# Reshaping a nanobody against holo-[acyl-carrier-protein] synthase

Our target is holo-[acyl-carrier-protein] synthase from Gammaproteobacteria: MIHGIGTDIVDIRRIQSAVDQFGDRFPARILGQNELTQYGLLSNSGKARFLAKRFSLKEAAAKALGTGFRNGVILKNFNLSHDELGKPLLRLSGKAREIAQANGVNESHVSLSDEKNYTVAYVIMTT

Our starting nanobody, numbered sequentially along its chain: EVQLVESGGGLVQAGGSLRLSCVASGISVEFSILAWYRQPPGNERDWVATIYDDTTLYADSVKGRFTVSRDNAKNTLYLQMNSLEPEDTATYYCWDQLRDIWGQGTLVTVSS

The predicted pose of the binder on its target:
């Protein structure tokens, strides 16, 4: 049963501007620890694209959960990993996990797509 | 849905002060990059100030007179405007940089 669906599109150039304006403080408030490690290994152009993908995914996830970033739900509560074949996997932590559990959400399905200047993410949460 | 709603505009005499508010819903002002812009009559929007985390940035034309701040408990962004001049007359907008979302604006008129 579908609990919720979320989508979000992000202009990579606004992400690049934020990196330029605020330095390392900016990714530190979006990314979880494992994501920060991956981020640190990327070129500057790769960094902006990585952040845009993670931001759009976490925005879409918060929409799918039904909360947005209210009631203690923050960007770091949503973490992307990949299986051996490169399939994206979404894990929830903190307040987002608590809300998902309270609503019987047991699976999250994610997909991302890119163009030159934009990323889009889709998230479906199921019970 | 994300919404930004400005308030606090009005008529004020030169040398006076006003505080504008921007109430956010659907986002957290604590973790967002938020900015104030203003649009003088018949002109384009001009950047005024930006706040992110503990960092604030100001346009040269308002430095020392305007202060941007936020109240995380009320999820509200503020612009304190002191020593107002007729050139500060404009519609003031708040903006969420990463989401490209604008409020509807609040009019400030500074009379000489």

Every structure and outcome here comes from prediction, and none from measurement.

## Step 1: Y52P, T55P and R99Y

We begin with three changes to the binder. In CDR2, Y52 lies against target F22, R25, F26 and R29, and T55 touches F22. In CDR3, R99 meets target F55 and forms a salt bridge with E59.

The predicted effect is strongly negative. No reliable pose emerges, so we have no contacts to read. Two prolines may distort CDR2, but we cannot single out any change. The starting design remains the incumbent, our best so far.

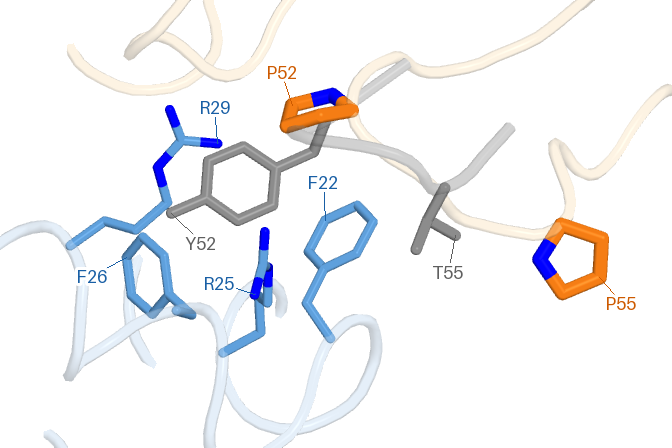
Y52P and T55P overlaid on the earlier pose, with old side chains gray, new ones orange, and target F22, R25, F26 and R29 blue. Throughout, dashed lines are the polar contacts of just the one model drawn; the text goes by what most predictions agree on, which may be fewer bonds.

## Step 2: L98F

Now take L98 in CDR3, nestled against target I15, F26 and F55, and make it aromatic.

This is computed to be highly unfavorable, and again the binder cannot be placed with confidence. Perhaps the ring is too bulky for this hydrophobic site.

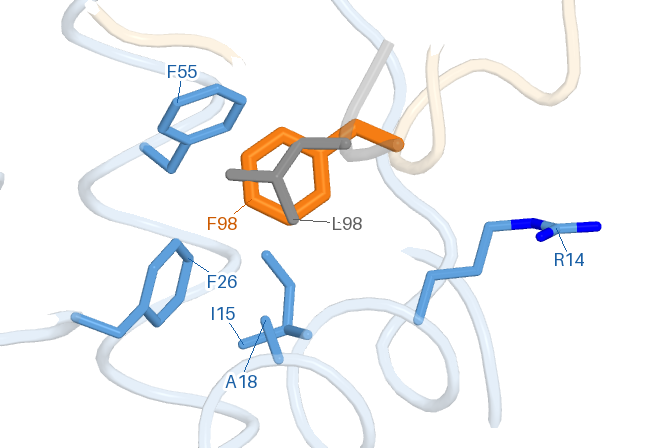
L98F beside target I15, F26 and F55.

## Step 3: Y52W and L98I

Here we enlarge the ring facing target F22, R25, F26 and R29, and swap the leucine facing I15, F26 and F55 for its isomer.

The predicted effect is positive, and both changes enter the incumbent. W52 keeps the tyrosine's partners, while I98 touches target R14, I15 and F55. In CDR1, S28 and F31 gain target F69, and E30 trades a backbone hydrogen bond to target R29 for a salt bridge. Tryptophan may cover its aromatic and arginine neighbors more fully, though this step cannot divide the credit.

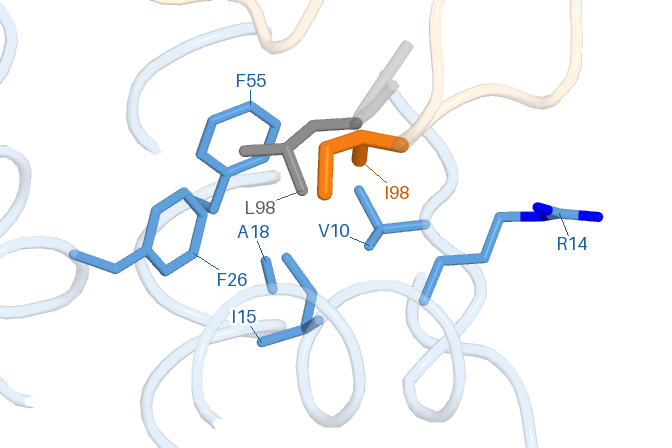
L98I among target R14, I15, F26 and F55.

## Step 4: I33A, D53A and D100F

I33, in CDR1, rests on target A18, F22 and F26. The binder's two aspartates make salt bridges, D53 with target R25 and R29, and D100 with target R14.

Replacing all three is computed to be very unfavorable. A33 only grazes F22, while A53 and F100 touch R29 and R14, respectively, without pairing their charges. Lost packing and lost salt bridges could both contribute.

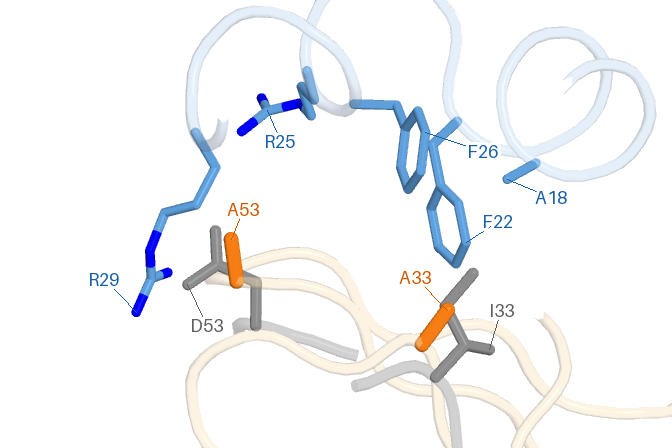
I33A and D53A near target A18, F22, R25, F26 and R29.

## Step 5: I98F

With W52 in place, phenylalanine now replaces I98, which contacts target R14, I15 and F55.

We see a large negative predicted effect. F98 reaches target I15, F26 and F55, but binder Q97 loses its backbone hydrogen bond to target R14. Accommodating the ring probably shifts the loop.

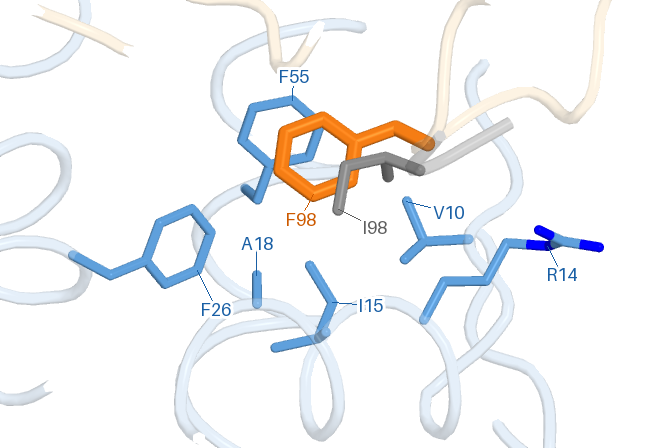
I98F with target R14, I15, F26 and F55.

## Step 6: D54N

What about removing the charge from CDR2's D54, which only brushes target R25?

The predicted effect is essentially neutral, so the incumbent keeps D54. Asparagine is just as loosely engaged, and there is presumably little interaction here to lose.

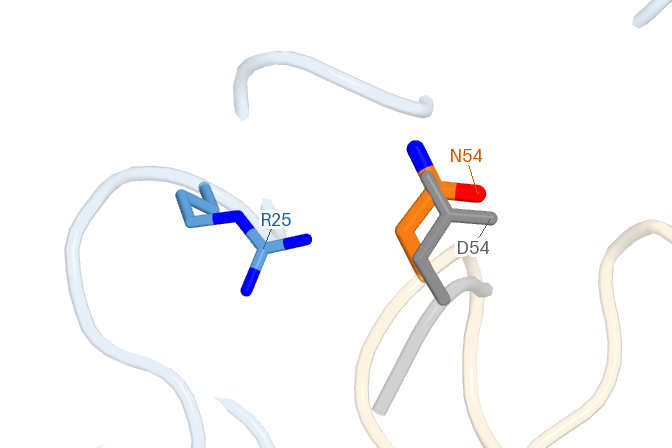
D54N next to target R25.

## Step 7: I33P, D53Q and I98V

Next we alter I33, against target A18, F22 and F26; D53, paired with target R25 and R29; and I98, against target R14, I15 and F55.

The combination is computed to be strongly unfavorable. P33 loses A18, V98 loses R14, and Q53 offers a hydrogen bond to R29 in place of the salt bridges. Thinner packing and weaker charge pairing are both plausible causes.

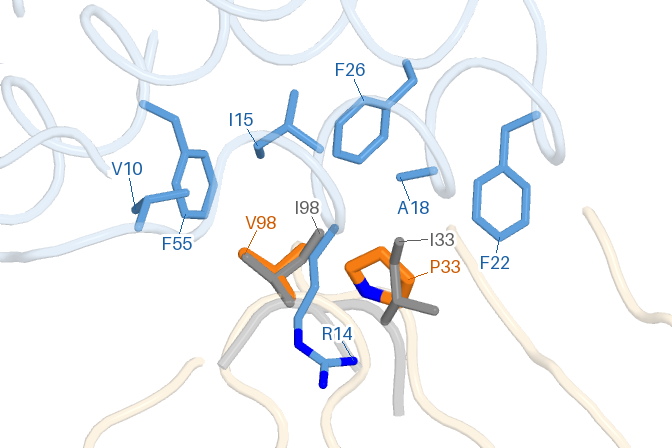
I98V and I33P amid target R14, I15, A18, F22, F26 and F55.

## Step 8: S28G and R99W

Binder S28 leans on target F69. Binder R99 now pairs with target D8 and E59, but also sits near the target's positively charged K63.

For glycine and tryptophan together, the predicted effect is negative. The binder adopts a different pose, with G28 skimming target F22 and W99 on target F22, R25, F26 and R29. That is the patch W52 occupies in the incumbent, so the tryptophans may be competing.

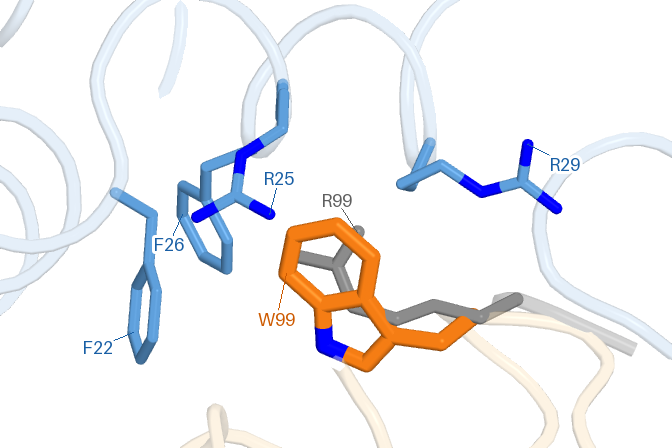
R99W by target F22, R25, F26 and R29, with the old binder overlaid on the new pose.

## Step 9: R99Y

Take that same arginine, near target D8, E59 and K63, and change it alone to tyrosine.

This is computed to be favorable, and we carry it forward. Y99 hydrogen bonds to target D8 and packs against D8 and F55. The likely lesson is that a ring with a polar tip can outweigh salt bridges made beside a repelling charge.

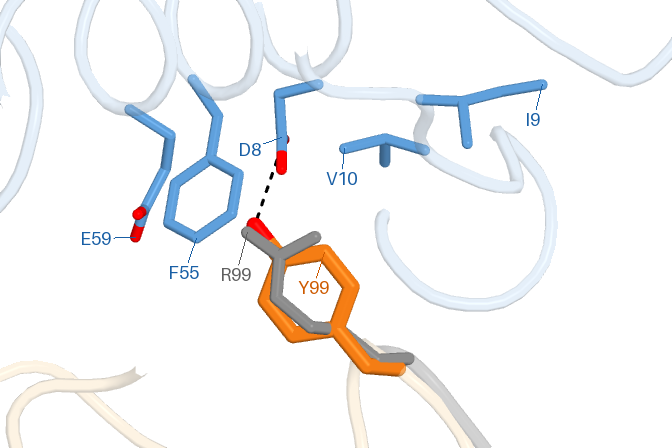
R99Y facing target D8, F55 and E59.

## Step 10: S28P and Y99N

Binder S28 touches target F69 and hydrogen bonds to its backbone. We make it proline, and shorten Y99, on target D8 and F55, to asparagine.

The predicted effect is sharply negative. P28 still touches F69 but cannot donate the hydrogen bond, and N99 hardly reaches D8. Either loss could matter.

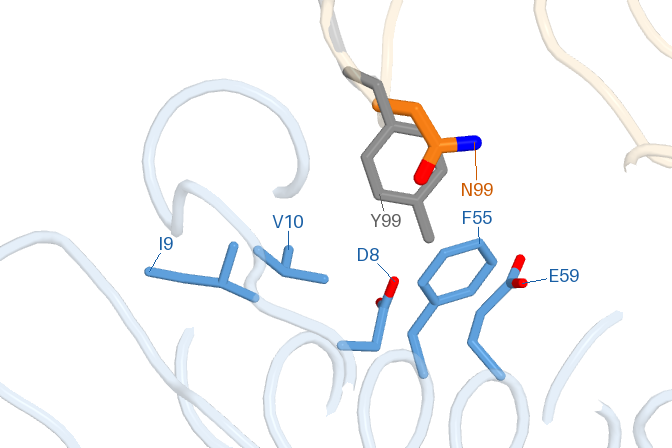
Y99N near target D8, F55 and E59.

## Step 11: E30W, Q97I and I98W

Consider binder E30, paired with target R29; Q97, hydrogen bonded to target R14 and Q21; and I98, against target I15 and F55.

Changing them together is computed to be highly unfavorable. We get no trustworthy pose, so crowding at 98 and lost polar bonds are only guesses.

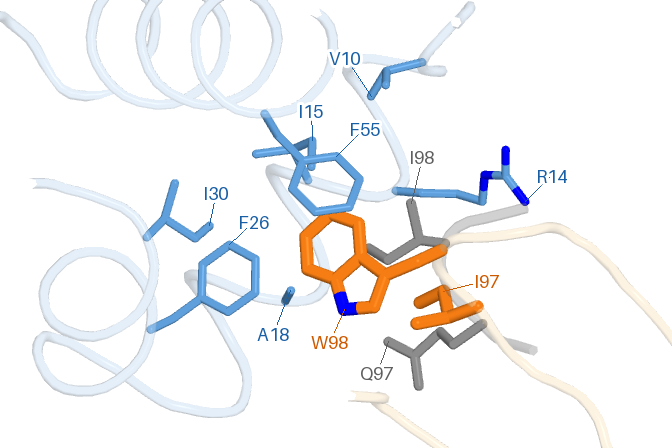
I98W and Q97I alongside target R14, I15, F26 and F55.

## Step 12: I98L

Now we return I98, still on target I15 and F55, to the original leucine.

The computed result is about unchanged, and I98 stays. L98 adds target R14 and F26, while binder S28 loses its hydrogen bond to target F69. Both isomers seem to fit, which hints that Y52W drives the gain in step 3.

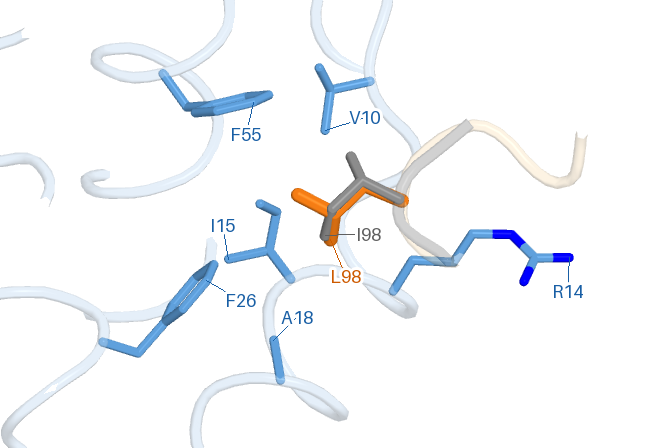
I98L among target R14, I15, F26 and F55.

## Step 13: W52Y and D53M

Back in CDR2, W52 covers target F22, R25, F26 and R29, and D53 pairs with both arginines.

With tyrosine and methionine there, the predicted effect is strongly negative. Y52 retains only F22 and F26, and M53 touches R29 without a salt bridge. Together they appear to loosen the hold on the arginines.

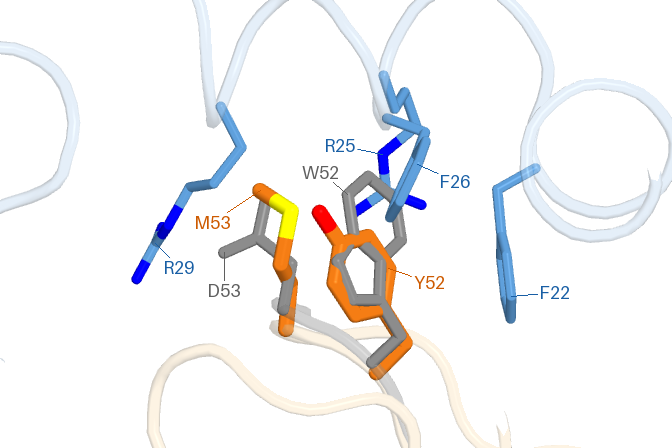
W52Y and D53M against target F22, R25, F26 and R29.

## Step 14: W52L

This time only W52 changes, giving leucine that same patch of target phenylalanines and arginines.

The swap is computed to be very unfavorable. L52 reaches target F22 and F26 but neither arginine, and binder S28 and Q97 lose hydrogen bonds to target F69 and R14, respectively. The position seems to need a broad ring as well as hydrophobicity.

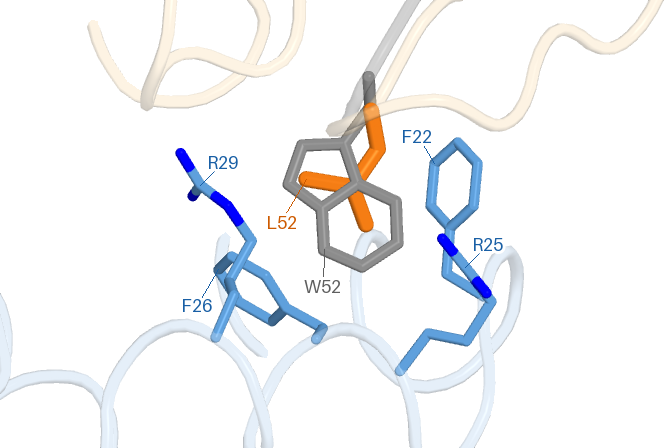
W52L beside target F22, R25, F26 and R29.

## Step 15: I98Y

Suppose tyrosine takes over from I98 against target I15 and F55.

A large negative effect is predicted. Y98 adds target F26, yet its neighbors suffer: Q97 loses its hydrogen bond to target Q21 and bonds differently to R14, and Y99 leaves target F55. As with phenylalanine, the ring probably displaces CDR3.

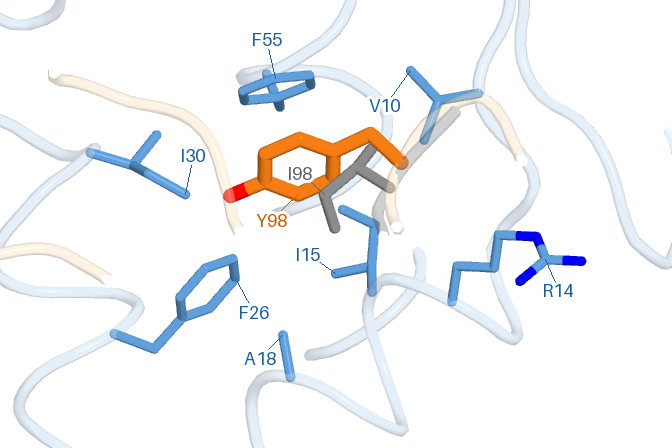
I98Y with target R14, I15, F26 and F55.

## Step 16: F31L and T55Y

In CDR1, F31 spans target R29, F69, I74 and L75. In CDR2, T55 touches target F22 and hydrogen bonds to R25.

This pair of changes is computed to be unfavorable. L31 keeps only F69 and L75, while Y55 bonds to and lies along R25 but leaves F22. Reduced hydrophobic coverage at either position could explain it.

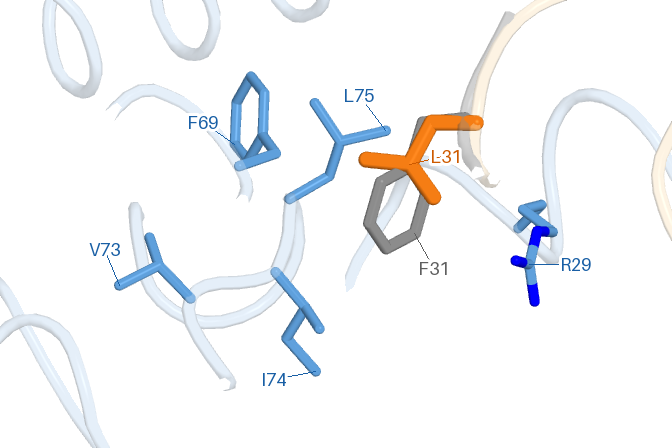
F31L near target R29, F69, I74 and L75.

## Step 17: T55I, L57T and D100N

Here we change T55, on target F22 and R25; L57, at the fringe of target Q21 and F22; and D100, paired with target R14.

The predicted effect is positive, and all three join the incumbent. I55 lies against F22 and R25, T57 makes no lasting target contact, and N100 stays on R14 without the salt bridge. Extra nonpolar packing at 55 may help, but no change is isolated.

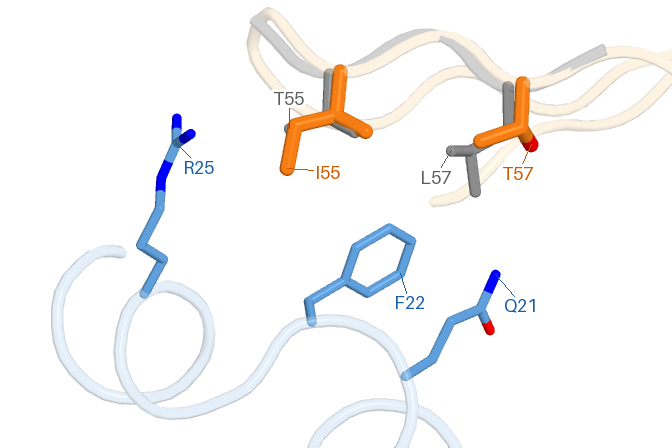
T55I and L57T by target Q21, F22 and R25.

## Y52W, T55I, L57T, L98I, R99Y and D100N together

Our best design has a confidently modelled interface and is computed to be far more favorable than the start: EVQLVESGGGLVQAGGSLRLSCVASGISVEFSILAWYRQPPGNERDWVATIWDDITTYADSVKGRFTVSRDNAKNTLYLQMNSLEPEDTATYYCWDQIYNIWGQGTLVTVSS

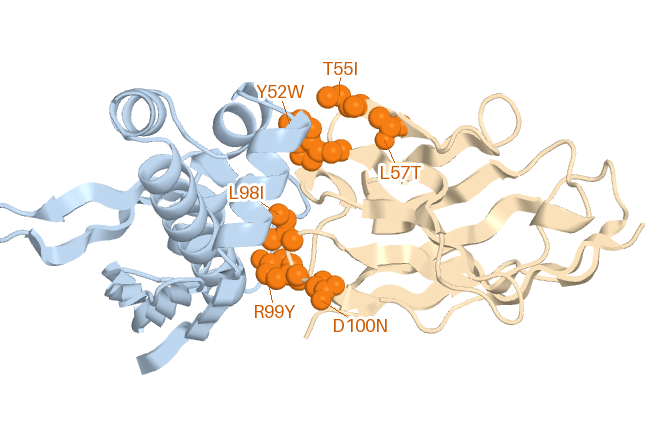
The whole final complex, with the target pale blue, the binder pale orange, and side chains that differ from the start as orange spheres.

So what does this target want? The predictions favor tryptophan at binder position 52, across target F22, R25, F26 and R29; isoleucine or leucine at 98, against target I15 and F55; and tyrosine at 99, linking target D8 and F55.

Less directly, through combined changes, they favor an acidic 53 beside target R25 and R29, isoleucines at 33 and 55 around target F22, and keeping binder S28 and F31 on target F69. Negative charge appears dispensable at binder position 54, and possibly at 100.

They argue against aromatic rings at 98, a smaller aliphatic residue at 52, and changes that disturb the hydrogen bonds of binder Q97. Every proline variant also fares poorly, though always alongside other changes.